Interviewer: The target is UPF0234 protein HYT90_04135, from unclassified Candidatus Omnitrophota: MSDAHSFDIVSKVNLQELRNALQQAQKEVATRFDFRGSRAGIAFEESPPVVKLTADQPAQLKGVLDVLQGKMAKRGVPLNAFRWDPPDTLPGGGAKQQGHLQQGLSTEHARDIVATIKALGLKVQPRIDGDAVRVSAKAIDDLQTVIQAVRAKGFPVPLQFENYR

The starting binder is a nanobody: QVQLAETGGGLVQPGGARTLSCAASESSSSFNSMGWYRQAPGKPRELVAEISSDGDTEYGDSLKGRFTISRDNAANTVNLQMNNLAPEDTALYYCNAKLLTPLEYQPYWGQGTQVTVSS

The two are predicted to dock like this:
Amino acid sequence: MSDAHSFDIVSKVNLQELRNALQQAQKEVATRFDFRGSRAGIAFEESPPVVKLTADQPAQLKGVLDVLQGKMAKRGVPLNAFRWDPPDTLPGGGAKQQGHLQQGLSTEHARDIVATIKALGLKVQPRIDGDAVRVSAKAIDDLQTVIQAVRAKGFPVPLQFENYR
Amino acid sequence: QVQLAETGGGLVQPGGARTLSCAASESSSSFNSMGWYRQAPGKPRELVAEISSDGDTEYGDSLKGRFTISRDNAANTVNLQMNNLAPEDTALYYCNAKLLTPLEYQPYWGQGTQVTVSS
Repeated sequence: MSDAHSFDIVSKVNLQELRNALQQAQKEVATRFDFRGSRAGIAFEESPPVVKLTADQPAQLKGVLDVLQGKMAKRGVPLNAFRWDPPDTLPGGGAKQQGHLQQGLSTEHARDIVATIKALGLKVQPRIDGDAVRVSAKAIDDLQTVIQAVRAKGFPVPLQFENYR
Repeated sequence: QVQLAETGGGLVQPGGARTLSCAASESSSSFNSMGWYRQAPGKPRELVAEISSDGDTEYGDSLKGRFTISRDNAANTVNLQMNNLAPEDTALYYCNAKLLTPLEYQPYWGQGTQVTVSS
């Protein structure tokens, strides 16, 4: 065993809480006066995991998104769990928008995290391990500096720092 | 794909009665509710009547007592009985069905049927 320390950088979304937030948002959109007489709707596909929003026009679409994001926030689901495509218009009027669930670190985000860590110039060893990044170092203070820098960078996905050794 | 077809519209004398019918192209048992909305020229679409799968009903303001909604699940239809019609009831009447599952909320709309009340 070495005297090195380590932690993992991961991206996790609580799928049960997300489904609960979706169901609450769907019920609100189905019943609320300003939505119930319209094309407003919310669907979730599981493979690949995508949320699809519909509405009569872009302003209403933003209202549907706000309902969903409000329920997510109340249940502790990070809003950046979804990467949103730009809104689009439907033939014959109406609007739609898709959000893609970000679960696990993509190769692109993992590489960007590693590059951010390497740019610090610390004696740390970041490596990509599946859908996570493991960071090891002899000095705990260097690992704490890594955590602060990664948080400050503001990556567009939820990040958790776990599995401290 | 869900399709809704309205029938029963047309010209009606004041004080008259008319029944609108809406047929669904697919199983009505999957819908949480079905109902009717209407839109007069220059006005927003408004609720006329809605019936849930368990039979609960809701009516637009001032329409209860004159209008009655009923559902025939075997025929996949929803009917709107309209009594004592007045010129202010003139509108395009739309059938609506709402699907709510664990994965989605989706409203479906018919193309509408015109009801015109004139002497």

Designer: All structures and binding effects here are predictions, not measurements.

Interviewer: Numbering each chain sequentially, take leucine in place of Pro102, lysine in place of Glu104 and threonine in place of Tyr105, in the binder's CDR3 loop. On the target, the proline grazes Gln23 and Gln26, and the glutamate rests on Ala43. The tyrosine lies against Gln26, Val29, Ala30, Ala40 and Gly41, pairing backbones with Ile42. Could these replacements cost some grip?

Designer: Yes, the predicted grip loosens sharply, and no reliable binding arrangement emerges. Losing the broad aromatic contact is a plausible cause, though this mutant cannot separate the three changes.

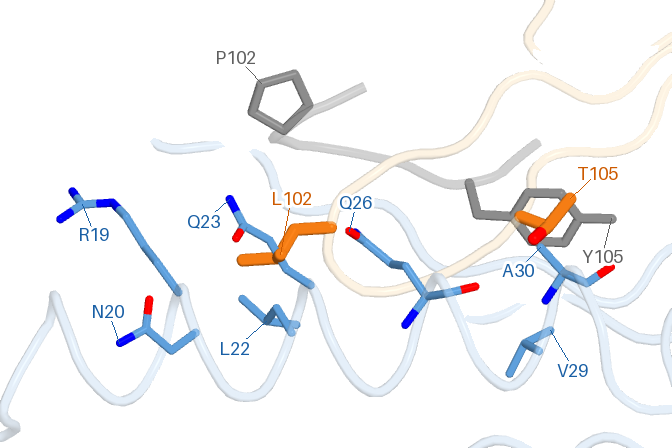
Binder Thr105 and Leu102 (orange, with old side chains gray), overlaid on the earlier pose near target Gln23, Gln26 and Val29 (blue). Throughout, dashed lines are the polar contacts of just the one model drawn; only those that persist from model to model count as bonds in the text.

Interviewer: Could methionine in place of that same Tyr105, alone, boost binding?

Designer: No, predicted binding falls steeply, with no convincing complex. Methionine is hydrophobic, but its flexible chain probably cannot cover the target's helix and neighboring strand as a flat ring does.

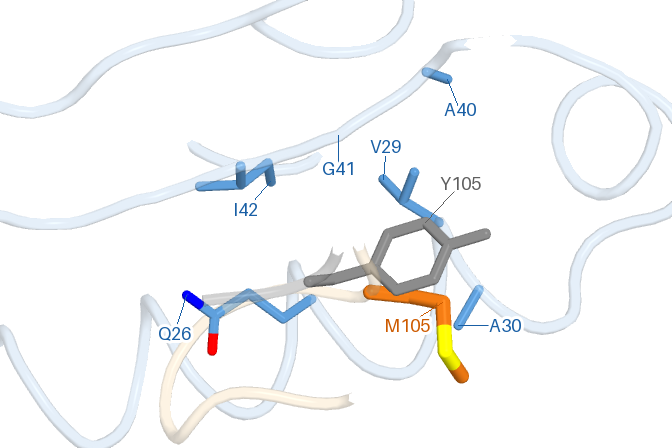
Methionine in place of binder Tyr105, overlaid near target Gln26, Val29 and Ala30.

Interviewer: Weaker or stronger: the binder with only threonine in place of Tyr105?

Designer: Much weaker, by prediction, and its placement is uncertain. Threonine could still pair backbones with target Ile42, so the loss points to tyrosine's side chain.

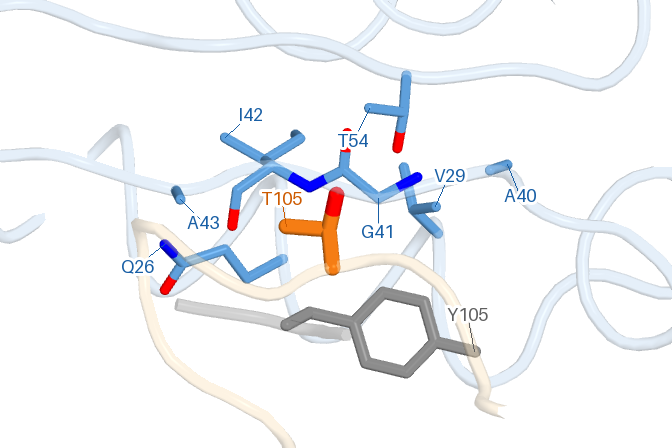
Threonine in place of binder Tyr105, overlaid near target Val29, Gly41 and Ile42.

Interviewer: In CDR3, Leu100 leans on target Gln26, Thr101 skims it, and Glu104 meets target Ala43. Is a mutant with glutamate, serine and aspartate in their respective places worth synthesizing for tighter binding?

Designer: No, it is expected to bind far worse and has no dependable pose. Trading leucine's hydrophobic surface for a charge may hurt, but the changes are not separated.

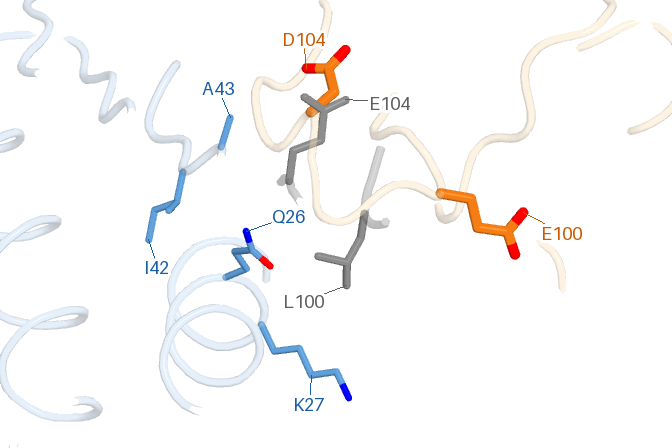
Binder replacements Asp104 and Glu100, overlaid near target Gln26, Lys27 and Ala43.

Interviewer: Binder Glu58, in CDR2, forms a salt bridge with target Arg36. Should I expect aspartate there, with methionine in place of Thr101 and aspartate in place of Tyr105, to leave binding intact or change it?

Designer: Change it, much for the worse, in the prediction. No clear complex forms. Removing the ring could suffice, and the shorter acid at 58 may also struggle to reach Arg36.

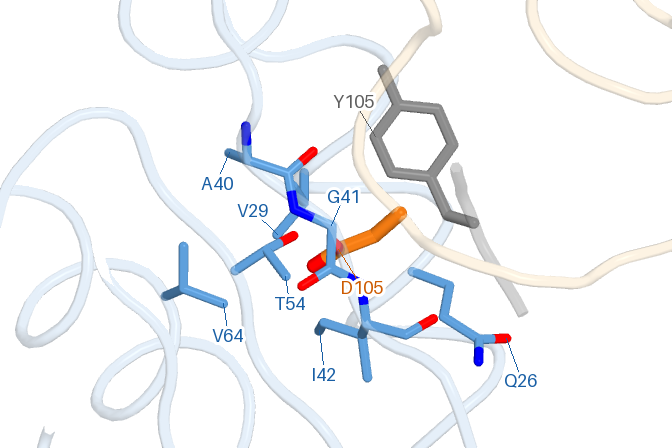
Aspartate in place of binder Tyr105, overlaid near target Gln26, Val29 and Ile42.

Interviewer: CDR2's Glu50 also bridges to target Arg36. Could lysine there, with phenylalanine in place of Leu100 and arginine in place of Tyr105, loosen the grip?

Designer: Yes, the computed grip loosens greatly, leaving no trustworthy pose. Lysine would face a like charge, and the tyrosine is gone too. Either could be responsible.

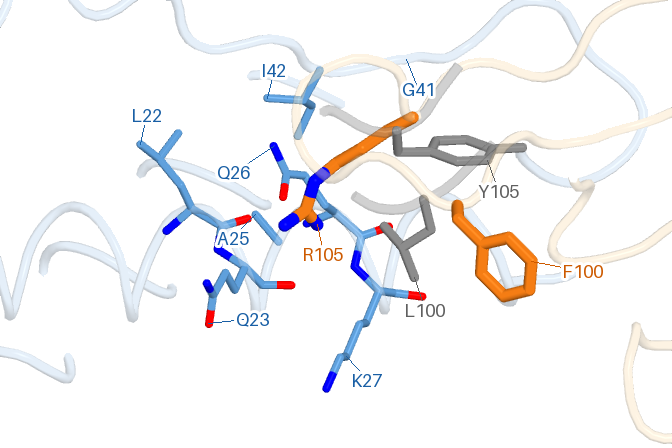
Binder replacements Arg105 and Phe100, overlaid near target Leu22, Gln26 and Ile42.

Interviewer: Could glutamine in place of binder Thr101, which only brushes target Gln26, boost binding?

Designer: Yes, predicted binding improves, and this becomes the working design. Gln101 itself still only brushes Gln26, but binder Leu103 gains packing against target Arg19 and Phe44. The benefit seems indirect: removing threonine's branch beside the backbone may let the loop settle differently.

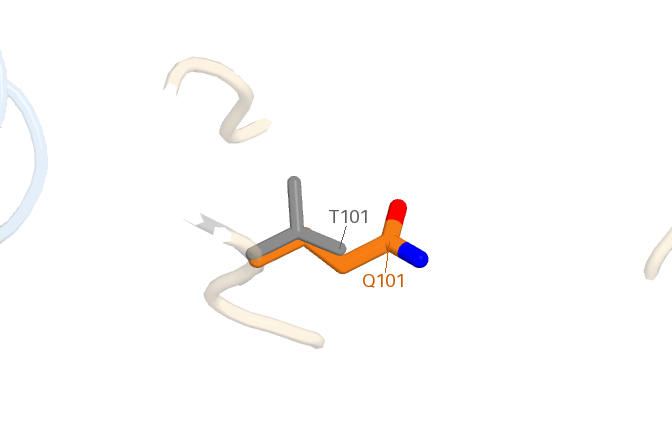
Glutamine in place of binder Thr101.

Interviewer: Binder Leu103 now touches target Arg19, Phe44 and Glu46, with backbone hydrogen bonds to Gln26 and Phe44. Weaker or stronger: isoleucine there, plus glycine in place of Leu100 and phenylalanine in place of Tyr105?

Designer: Far weaker, as modelled, without a credible pose. Keeping a ring at 105 is not enough here. The missing hydroxyl, glycine's flexibility or isoleucine's branching could each matter.

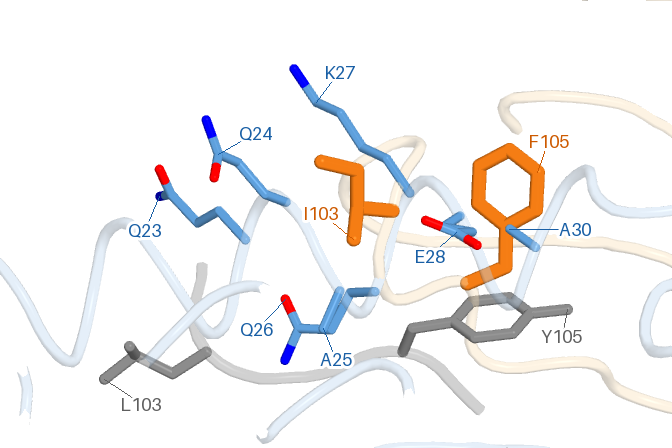
Binder replacements Phe105 and Ile103, overlaid near target Gln23, Gln26 and Ala30.

Interviewer: Consider tyrosine in place of that Leu103, threonine in place of Glu104, beside target Ala43, and threonine in place of CDR2's Ser52, which has no lasting target contact. Worth synthesizing for tighter binding?

Designer: Yes, it is predicted to bind better, and all three join the working design. Tyr103 spreads over target Arg19, Leu22, Gln23 and Phe44, keeping the backbone pairing with Phe44. Thr104 rests on Ala43, while Thr52 stays out of contact. The backbones of binder Thr104 and Gln101 now hydrogen-bond to target Gln26.

In exchange, binder Tyr37 and Lys98 lose their bonds to target Arg36's backbone, and Lys98 stops packing there, though its positive charge stays close. Wider coverage of the helix may outweigh this, but no single replacement can take the credit.

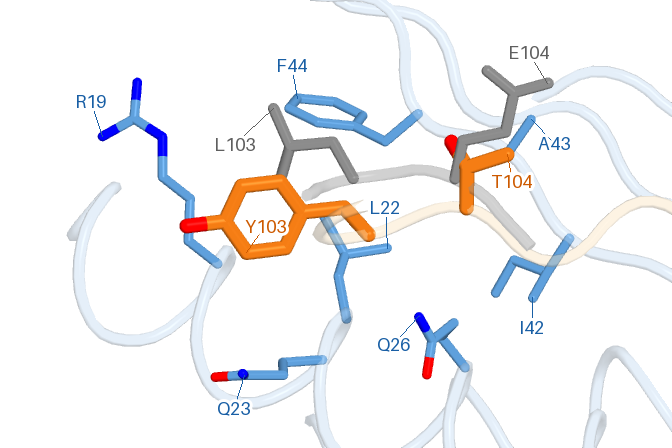
Binder replacements Tyr103 and Thr104, with target Arg19, Leu22, Gln23, Ala43 and Phe44.

Interviewer: At those same contacts, should serine in place of Lys98, tryptophan in place of Tyr103 and serine in place of Thr104 leave binding intact or change it?

Designer: Change it: the prediction is far worse, with no settled arrangement. Any relief from removing a like charge is apparently overwhelmed. Tryptophan may be too bulky, or the serines may give the loop too little support.

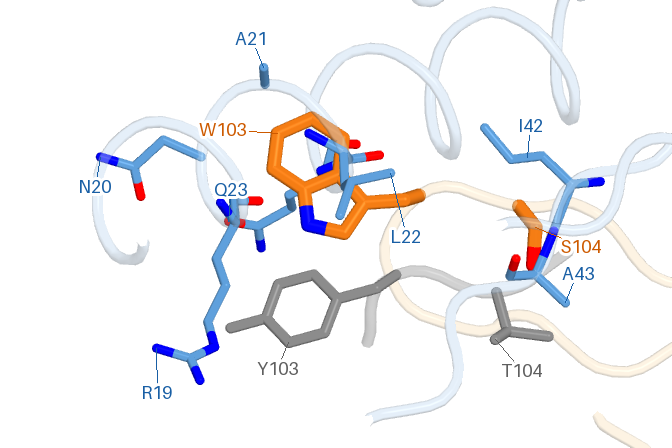
Binder replacements Trp103 and Ser104, overlaid near target Arg19, Leu22 and Ala43.

Interviewer: CDR3's Gln106 just reaches target Thr54. Could alanine in its place cost some grip?

Designer: No, the predicted grip stays about as before, and the working design keeps glutamine. Ala106 makes no persistent contact, and binder Tyr103 loses its packing against target Phe44. Neither lost contact seems to contribute much.

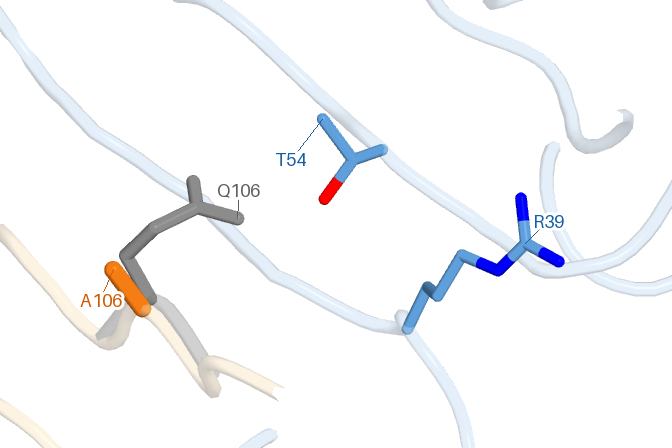
Alanine in place of binder Gln106, with target Arg39 and Thr54.

Interviewer: Binder Thr104 sits against target Ala43 and bonds through its backbone to Gln26. Could glutamine in its place boost binding?

Designer: No, computed binding drops a long way. Gln104 keeps both contacts. Binder Gln101 loses its bond to target Gln26, but binder Tyr37 and Lys98 regain theirs to Arg36's backbone. Lys98 also meets target Ala30 and escapes the close like charge. These contacts do not explain so large a loss. Perhaps threonine, which favors extended backbones, holds this stretch in better shape.

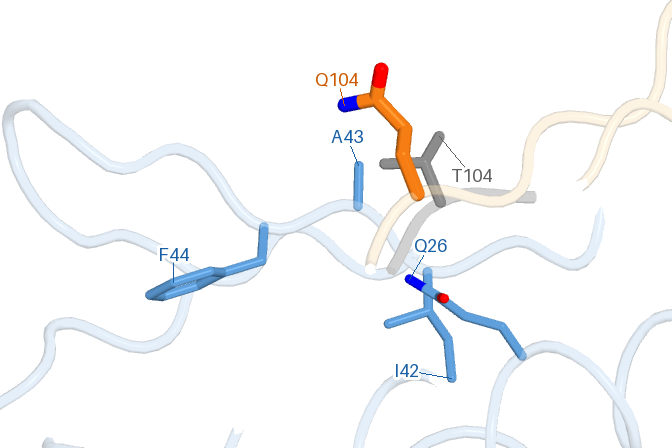
Glutamine in place of binder Thr104, with target Gln26, Ala43 and Phe44.

Interviewer: In the working design's CDR3, Leu100 meets target Gln26, Tyr105 covers Val29 and Ala30, and Pro107 lies on Arg39 and Ala40. Weaker or stronger: isoleucine, asparagine and glycine in their respective places?

Designer: Much weaker is the prediction, and no pose is reliable. Losing the ring probably hurts again, while exchanging rigid proline for glycine may slacken the loop.

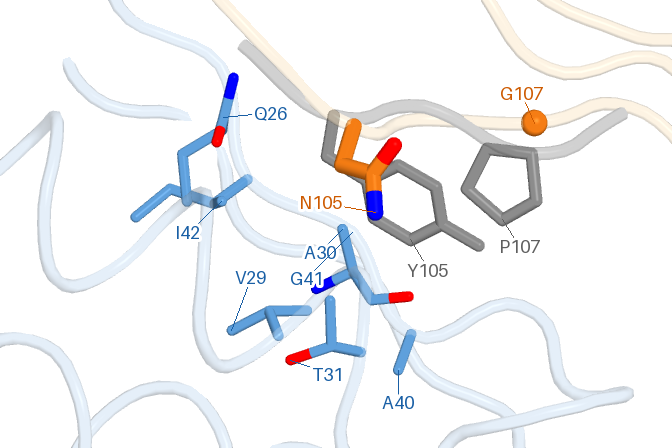
Binder replacements Asn105 and Gly107, overlaid near target Val29, Ala30 and Ala40.

Interviewer: Binder Gln101 and Thr104 both hold target Gln26 through their backbones. Is histidine in place of Gln101, with asparagine in place of Thr104 and valine in place of Tyr105, worth synthesizing?

Designer: No, it is expected to bind far worse, with no well-defined complex. Positions 104 and 105 are each sensitive on their own, and valine likely lacks tyrosine's reach.

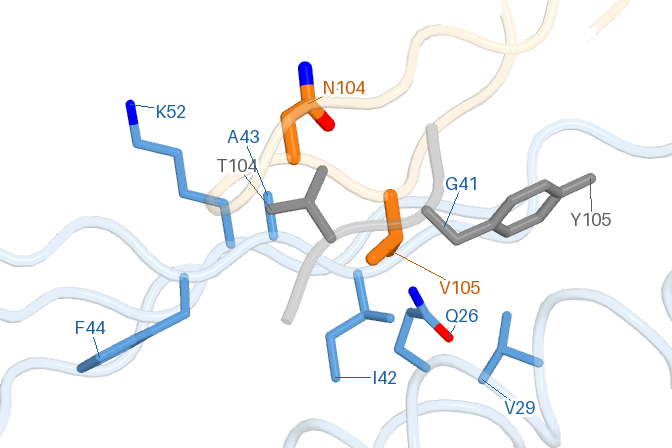
Binder replacements Val105 and Asn104, overlaid near target Val29, Ile42 and Ala43.

Interviewer: What about glycine in place of Leu100, arginine in place of Thr104 and isoleucine in place of Tyr105, whose target partners include Gln26, Ala43 and Val29 respectively? Is binding intact or changed?

Designer: Changed, greatly for the worse, as computed. The binder finds no convincing position. A long side chain at 104 and a missing ring at 105 both echo earlier losses, though their shares are unknown.

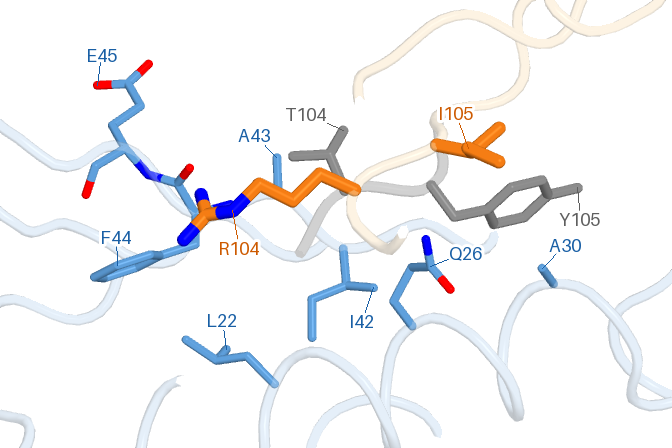
Binder replacements Arg104 and Ile105, overlaid near target Gln26, Ala30 and Ala43.

Interviewer: Binder Lys98 sits near target Arg36, Leu100 rests on Gln26, and Gln106 grazes Thr54. Could arginine in place of Lys98, isoleucine in place of Leu100 and arginine in place of Gln106 cost some grip?

Designer: No, the predicted grip tightens, and the working design takes all three. Arg98 hydrogen-bonds to the backbone of target Ala30, although it remains near Arg36's like charge. Ile100 only skims target Gln26 and Ala30, and Arg106 lightly meets target Ala43 and Glu45. Binder Pro102 takes over from Thr104 in bonding to Gln26, and Tyr103 stops packing against Phe44.

Arginine's longer reach at 98 may help, as may a positive charge near Glu45, but neither is tested alone.

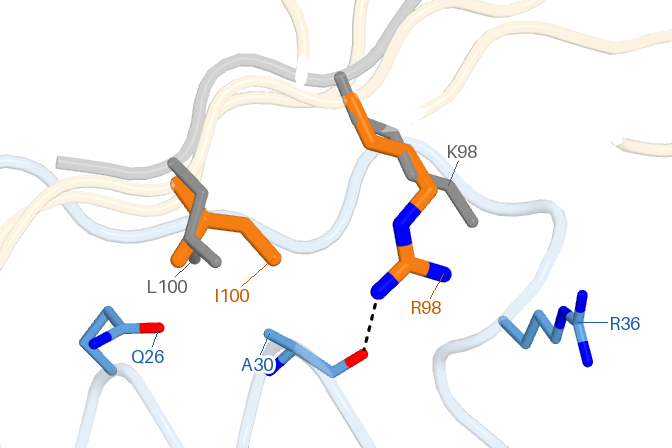
Binder replacements Arg98 and Ile100, with target Gln26, Ala30 and Arg36.

Interviewer: Which design comes out best overall?

Designer: That one, carrying Thr52, Arg98, Ile100, Gln101, Tyr103, Thr104 and Arg106. It is predicted to bind far better than the start, with a confidently modelled interface: QVQLAETGGGLVQPGGARTLSCAASESSSSFNSMGWYRQAPGKPRELVAEITSDGDTEYGDSLKGRFTISRDNAANTVNLQMNNLAPEDTALYYCNARLIQPYTYRPYWGQGTQVTVSS

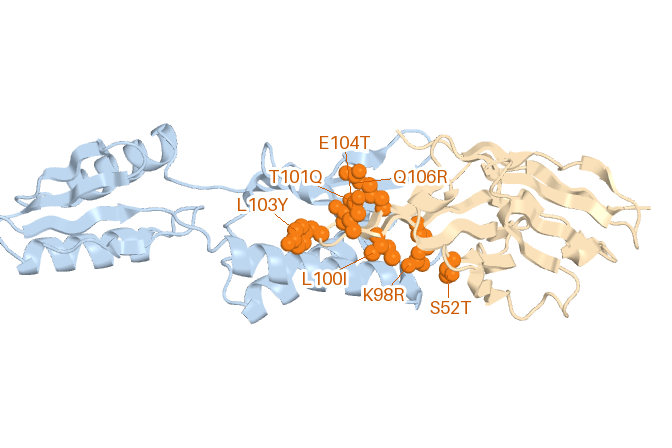
The whole final complex, with the target pale blue, the binder pale orange and side chains that differ from the start as orange spheres.

Interviewer: What does this target want from a binder?

Designer: The predictions favor a CDR3 that pairs its backbone with the target's strand at Ile42 and Phe44 while laying tyrosines against the adjacent helix. Binder Tyr103 covers target Arg19, Leu22 and Gln23, and Tyr105 covers Val29 and Ala30. Between them, compact threonine is favored at 104. Glutamine helps at 101, and the backbone there and at Pro102 engages target Gln26. Arginine at 98 reaches target Ala30, though its support, like Tyr103's, comes from a combined mutant.

Around the target's loop, the favored design keeps acidic Glu50 and Glu58 and framework Tyr37 on Arg36, framework Trp109 on Gly37 and Ser38, and Pro107 on Arg39 and Ala40.

The predictions argue most clearly against replacing Tyr105 or putting glutamine at 104. Lysine at 50, glycine at 100 or 107, and tryptophan at 103 also look risky, but they appear only alongside other replacements.